# Redesigning a minibinder for a Chitinophaga DUF4440 protein

The target is a DUF4440 domain-containing protein from Chitinophaga.

Target sequence: MNLTATASSMIIDFHVDIAKWFRADESLSKDQLLQYFSADFHMEGPGGNTMGLSELAAWLPVAQGSRPDIVITIDKLEVFSTFHHTLAYYEEKQEMKDKTTVRRSSAVFRMEDGKLKWWQLKEEWI

Starting minibinder: MFSKILKKFKKLKPGLSEEERKELKEAISEIVEAGEKFPDDPKAMWQLLDMLNEAVKKRIEEKKKQ

Folding the sequences together gives this model.
């Protein structure tokens, strides 16, 4: 398995999926979105708030359908694999009718039970 | 052939060249090595995330100056 390519695909695929979720696409389930993440997932959002997997799971129903015109673009994606981890940096632009935001993300992925999982994520506004 | 997959990856917009990525790996090699010794230590990996973020950001900013 090429972990650099796998993580790159996960980053793109998740952002395609979360954009669908924001647009209330009924083809996706909450469990499909949560499967990207480790049980030990921890993140710091761009406002400094922190979340683990349970907080992410609680947020998803609130987020569903909340951004019906969203377009998400991933830029400047850089992915590095080490023996134990895969590390990533990327920029995420969210465009809506009235609003555009850009955030910078740094992430750690690790193998758990033969599957690559998002373990740590830090986001900041840019 | 696999044009659908290639079109997906063509939407990726990398910020660094292959040479710049090699230089980045060298620059953070001590922190990467430390993370390899303590692979399940979240504090060590959080520090590596900060260093990665700053190193990539710095190189992107240097690229804009050129």

All structures and binding outcomes here are computed predictions, and none has been measured.

## The binder's loops and third helix

The first candidate is L12M/D41L/D50R. In the starting binder, L12 rests against target I12, D41 grazes target W119, and D50 forms a salt bridge with target K122. Built into this design, the substitutions are predicted to loosen binding greatly, leaving no reliable bound structure. Arginine may repel K122, though its effect cannot be separated from the others.

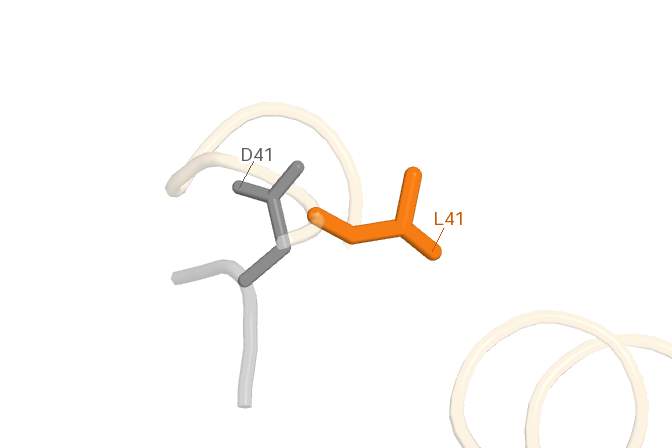
D41L overlaid on the starting pose, with the old side chain gray, the new one orange and no target residue (otherwise blue) close enough to draw. Here and below, any dashes link polar atoms that lie close in one sampled model; some don't hold up in repeat predictions, and the text doesn't count them.

Binder L16 touches target E78 and hydrogen-bonds to it through the backbone. When it comes to L16F, predicted binding gets worse. Phenylalanine keeps both interactions, so the contacts do not explain the decline.

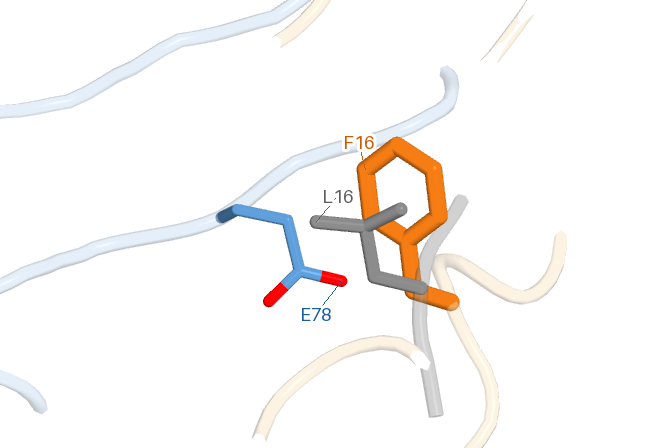
L16F beside target E78.

Next comes K64E, at a third-helix position with no lasting target contact. The predicted outcome is an improvement, and this becomes the best design so far. E64 forms a salt bridge with target K76, so the charge reversal probably helps by placing an acid near that lysine.

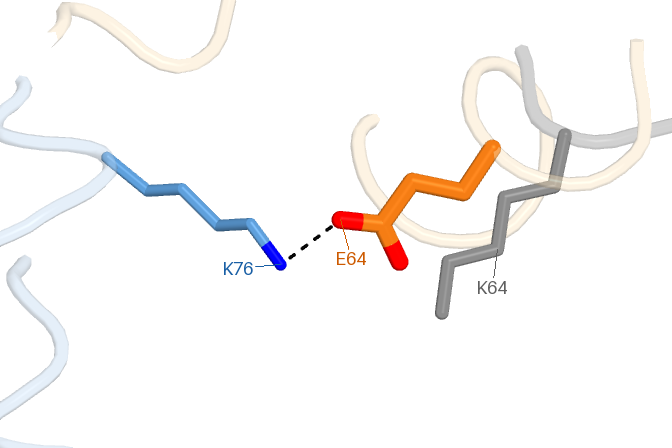
K64E beside target K76.

## The target's loops and neighboring strands

G35A/E36D/D50N alters binder G35, which brushes target H85; E36, which hydrogen-bonds to target T82 and H84 and touches F83; and D50, the partner of target K122. The binding outlook is likely neutral, and the candidate is set aside. D36 still hydrogen-bonds to the loop and N50 to K122, which may preserve enough of the polar network.

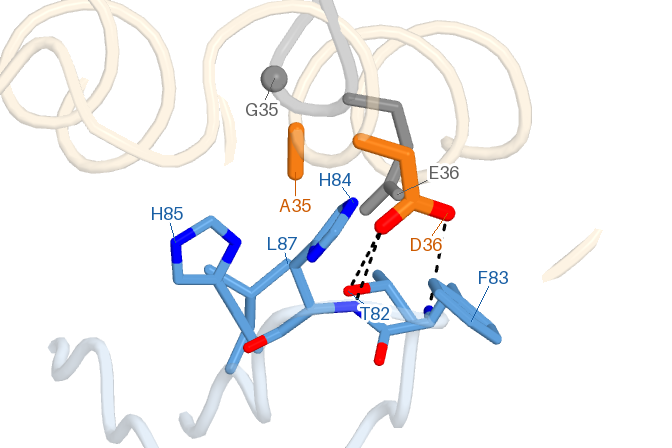
E36D/G35A with target T82, F83, H84, H85 and L87.

K13N/I60M/E64Q changes three binder residues around target K76: K13 bonds to it backbone to backbone, I60 lies against it and target Y89, and E64 supplies the salt bridge. Here is what that does: it sharply lowers predicted affinity. No dependable complex emerges, perhaps because several contacts at one edge are disturbed together.

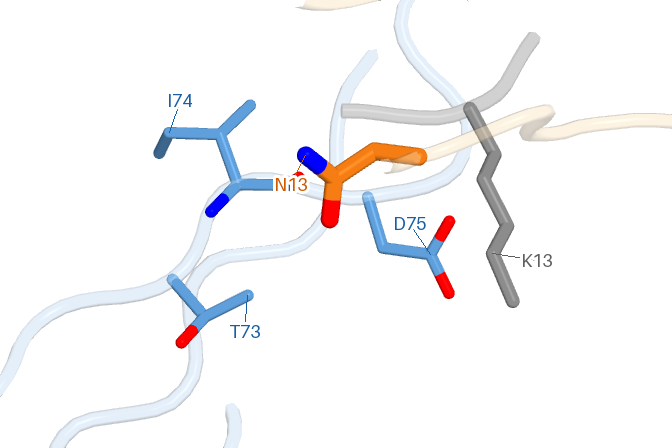
K13N with target T73, I74 and D75.

In R21K/E36G/W46E, binder R21 starts out paired with target E78, E36 holds the T82 loop, and W46 nestles among target H42 to E44 and Q120 to K122. Engineered into the best design so far, the trio loosens modelled binding. The binder sits differently, with K21 and E46 making no lasting contact and G36 just reaching target F80. Losing both the broad tryptophan ring and the loop's hydrogen bonds is a plausible cause.

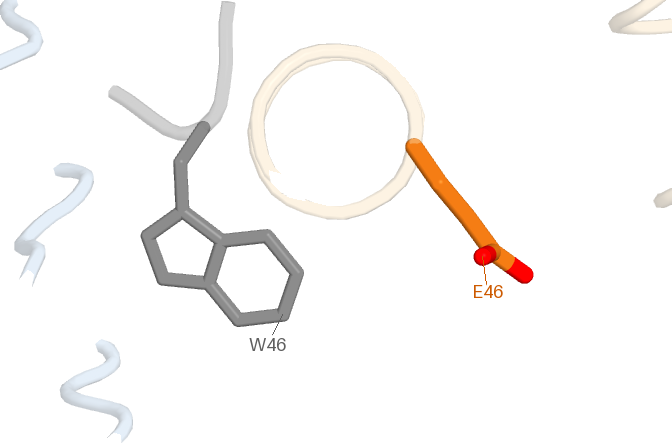
W46E with the old binder overlaid on the new pose and no target residue close enough to draw.

Binder F9 skims target I72, M45 sits against target H85, V108 and W119, and L52 meets target F80 and L87. With F9I/M45Y/L52M, predicted binding gets worse. I9 has no stable contact, Y45 adds a hydrogen bond to H85, and M52 trades F80 for target A88 and S106. Binder P42 and W46 lose their backbone bonds to target Q120, suggesting that the new side chains nudge the helix out of place.

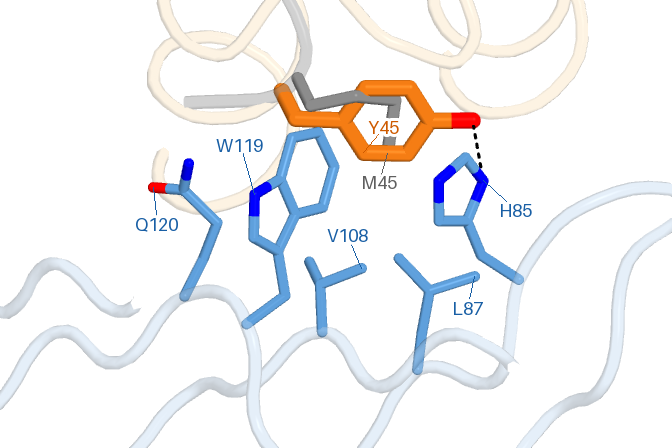
M45Y with target H85, L87, V108, W119 and Q120.

Another change is E36Y/D50E/V56L, at binder positions that touch the target's T82 loop, K122 and Y89, respectively. The computed outcome is a decline. E50 keeps the salt bridge, but the binder shifts, bringing Y36 to target F80 and L56 near target H85. The loop may have no room for a bulky ring in place of the acid.

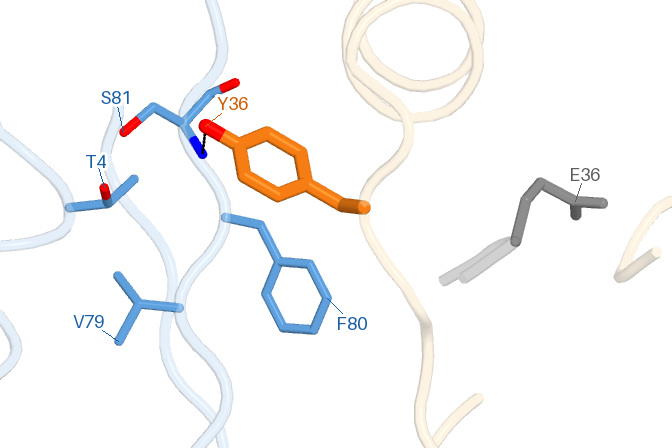
E36Y with target T4, V79, F80 and S81, the old binder overlaid on the new pose.

## The face of the target's sheet

E36D/L49N/N53F shortens the loop-binding acid and replaces binder L49, which covers target S106 to V108 and Q120, and N53, which hydrogen-bonds to target S106 and E124. The predicted outlook is neutral, so none is kept. D36 loses its hydrogen bonds, N49 gains one to S106, and F53 spreads across target Y89, R104 to S106, K122 and E124. The ring's wider coverage may offset the losses.

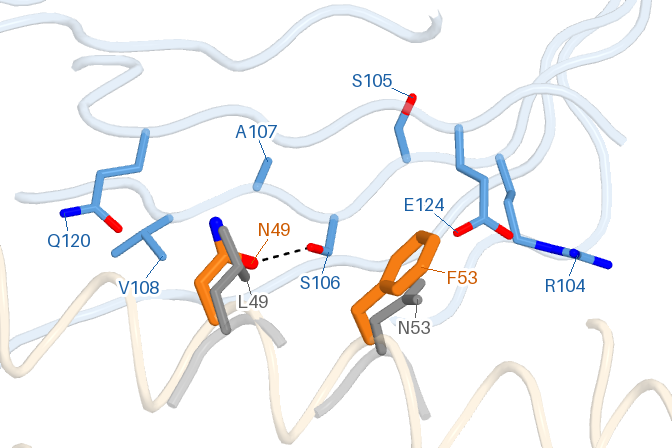
N53F/L49N with target R104 to V108, Q120 and E124.

K13S/V56A/I60M returns to the binder residues by target K76 and Y89: K13 bonds to the first, V56 touches the second and I60 meets both. It lowers predicted affinity a great deal, and the binder cannot be placed reliably. Alanine may leave Y89 poorly covered. This candidate also shares I60M and the loss of K13 with an earlier steep decline, so either could contribute.

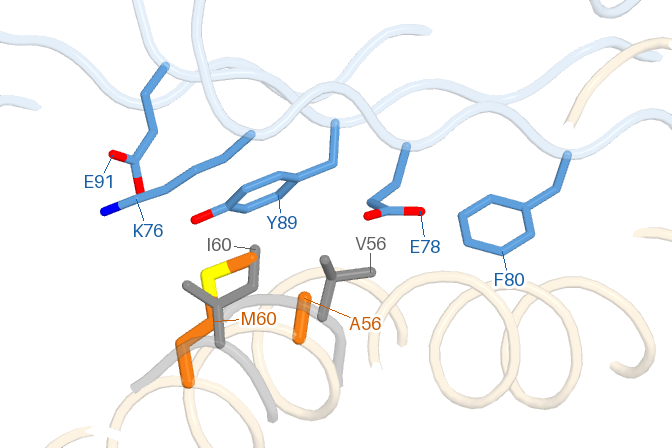
I60M/V56A overlaid on the earlier pose, with target K76, E78, F80, Y89 and E91.

D40E/W46H/N53H involves the binder's salt bridge to target R110, its widely engaged tryptophan, and its hydrogen bonds to target S106 and E124. Added to the best design so far, the set is expected to loosen binding. E40 and H53 retain those polar links, but H46 only grazes target E44 and Q120. The smaller ring at 46 is the likeliest cause.

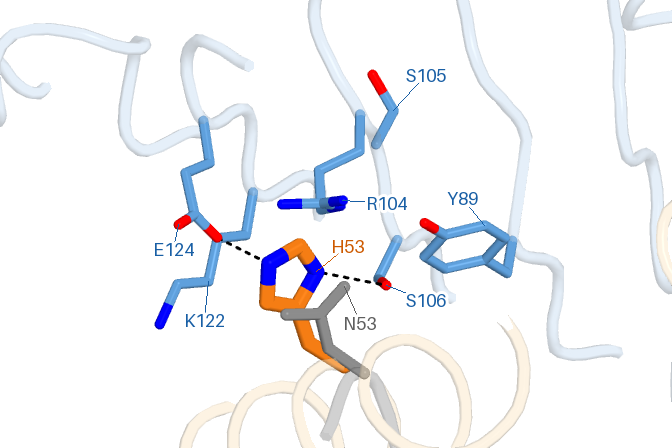
N53H with target Y89, R104 to S106, K122 and E124.

## Around target E78, F80 and the adjoining loop

Binder L16 contacts target E78, L24 leans on target F80, and E36 holds the adjoining loop. As for L16E/L24F/E36I, computed binding gets much worse, with no trustworthy bound arrangement. E16 could repel E78, and isoleucine's side chain cannot hydrogen-bond to the loop, though neither effect is isolated.

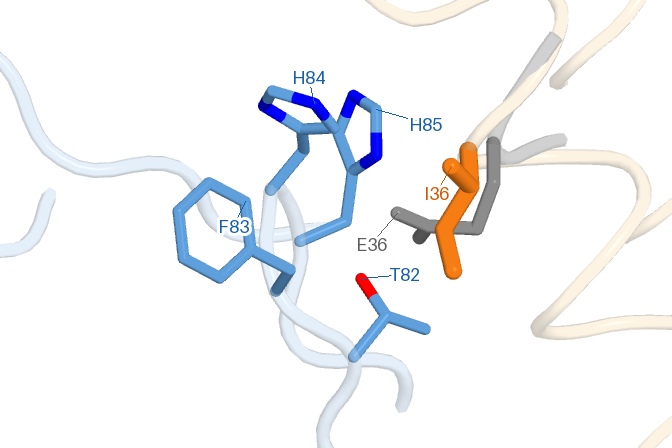
E36I with target T82, F83, H84 and H85.

The binder next receives F9L/L12M/P14R. Its F9 brushes target I72, L12 fits against target I12, I74 and L77, and P14 skims target K76 to E78. The predicted result is a large decline. R14 gains a salt bridge to E78 and a bond to the L77 backbone, but L9 makes no lasting contact and M12 loses I74. Farther away, binder E36 and W46 lose hydrogen bonds to target H84 and Q120, so the local gains may come at the expense of the overall fit.

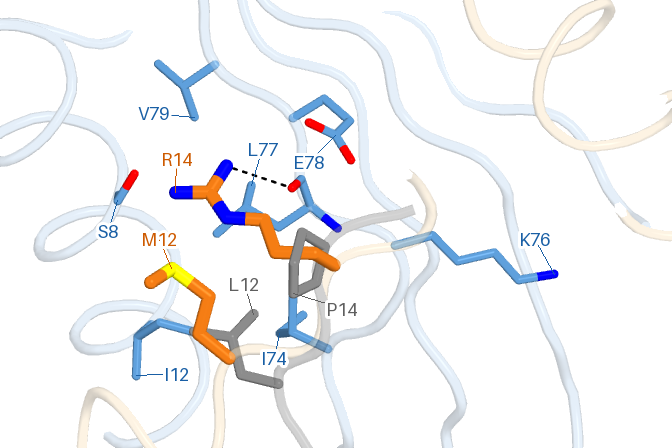
L12M/P14R with target S8, I12, I74 and K76 to V79.

R21W/V32T/P39G replaces binder R21, paired with target E78; V32, against target T82; and P39, which touches target H84 and bonds through its backbone to H85. The predicted outlook is strongly negative. There is no reliable complex to explain why, although glycine could slacken a binder loop that proline stiffens.

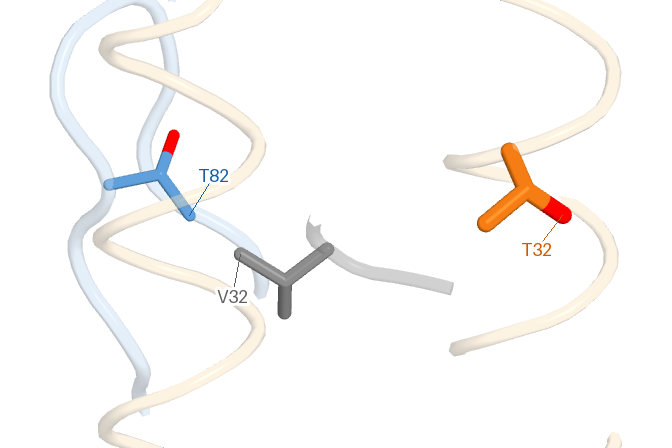
V32T overlaid on the earlier pose, beside target T82.

In K25D/V56M/E64A, the outgoing binder residues contact target F80, Y89 and K76, respectively. Here is what the set does: it raises predicted affinity, and all three substitutions carry forward. D25 and A64 make no lasting contact, while M56 reaches target E78 and F80 as well as Y89. Binder V32 now meets F80 and K57 pairs with target E124, as binder L16 and R21 let go of E78. The longer methionine plausibly improves packing enough to outweigh the lost salt bridges, but it is never tested alone.

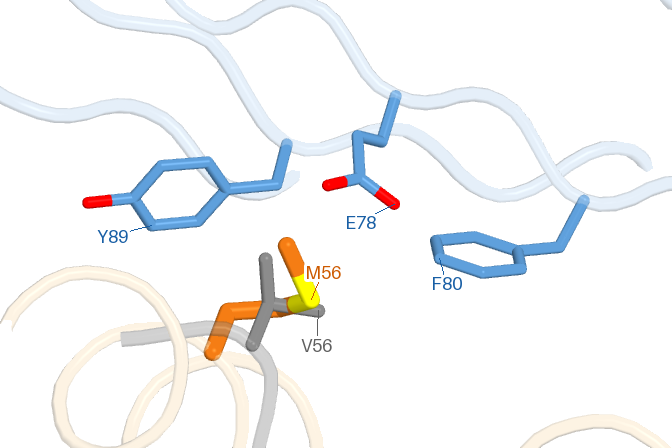
V56M with target E78, F80 and Y89.

E36D/L52F/N53H alters binder E36 at the target's T82 loop, L52 against target L87, and N53, bonded to target S106 and E124. Engineered into the best design so far, it tightens predicted binding and is kept. D36 still hydrogen-bonds to the loop, and F52 spans target F80, L87, A88, Y89 and S106. H53 retains the asparagine's hydrogen bonds while lying against target R104, S106 and K122. The rings probably fill the space over the sheet better, though the gain belongs to the whole set.

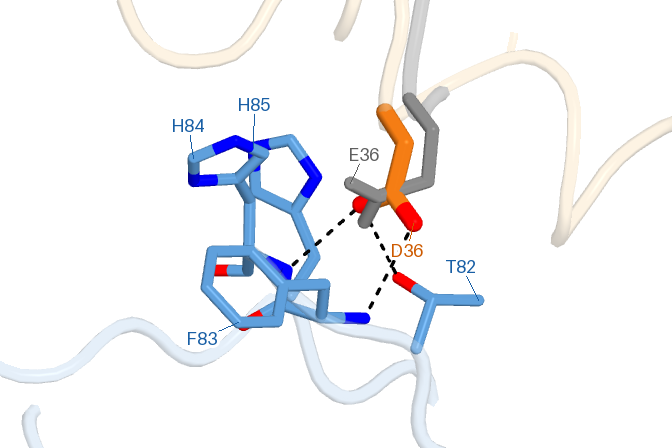
E36D with target T82, F83, H84 and H85.

## What this target wants from a binder

The best design overall carries K25D/E36D/L52F/N53H/V56M/K64A and is predicted to bind far better than the start, with a confidently modelled interface.

Its sequence: MFSKILKKFKKLKPGLSEEERKELDEAISEIVEAGDKFPDDPKAMWQLLDMFHEAMKKRIEEKAKQ

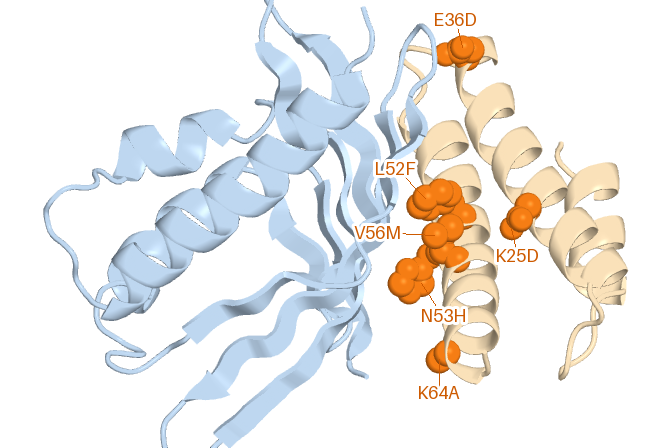
The whole final complex, with the target pale blue, the binder pale orange and side chains that differ from the start as orange spheres.

The predictions favor a third helix that covers the target's sheet with large, mostly hydrophobic side chains. Binder M45, W46 and L49 occupy the region around target V108 and W119 to K122, while F52, M56 and I60 surround target Y89. Binder I28 and V32 help cover target F80. At binder position 53, histidine offers both a ring surface and hydrogen bonds.

Around that core, they favor an acid at binder position 36 to hydrogen-bond with the target's T82 to H84 loop, with binder P39 alongside. Complementary charges line the rim: binder D40 with target R110, D50 with target K122, K57 with target E124, and R59 and K63 with target E78. The salt bridge from binder position 64 appears helpful but dispensable.

The predictions disfavor L16F, along with combinations that shrink binder W46, put glycine or a bulky uncharged residue at 36, contain L12M, or pair I60M with a replacement of K13. Most of these warnings rest on grouped substitutions, so individual blame is uncertain. A new contact appears most useful when the fit against the sheet and loop survives it.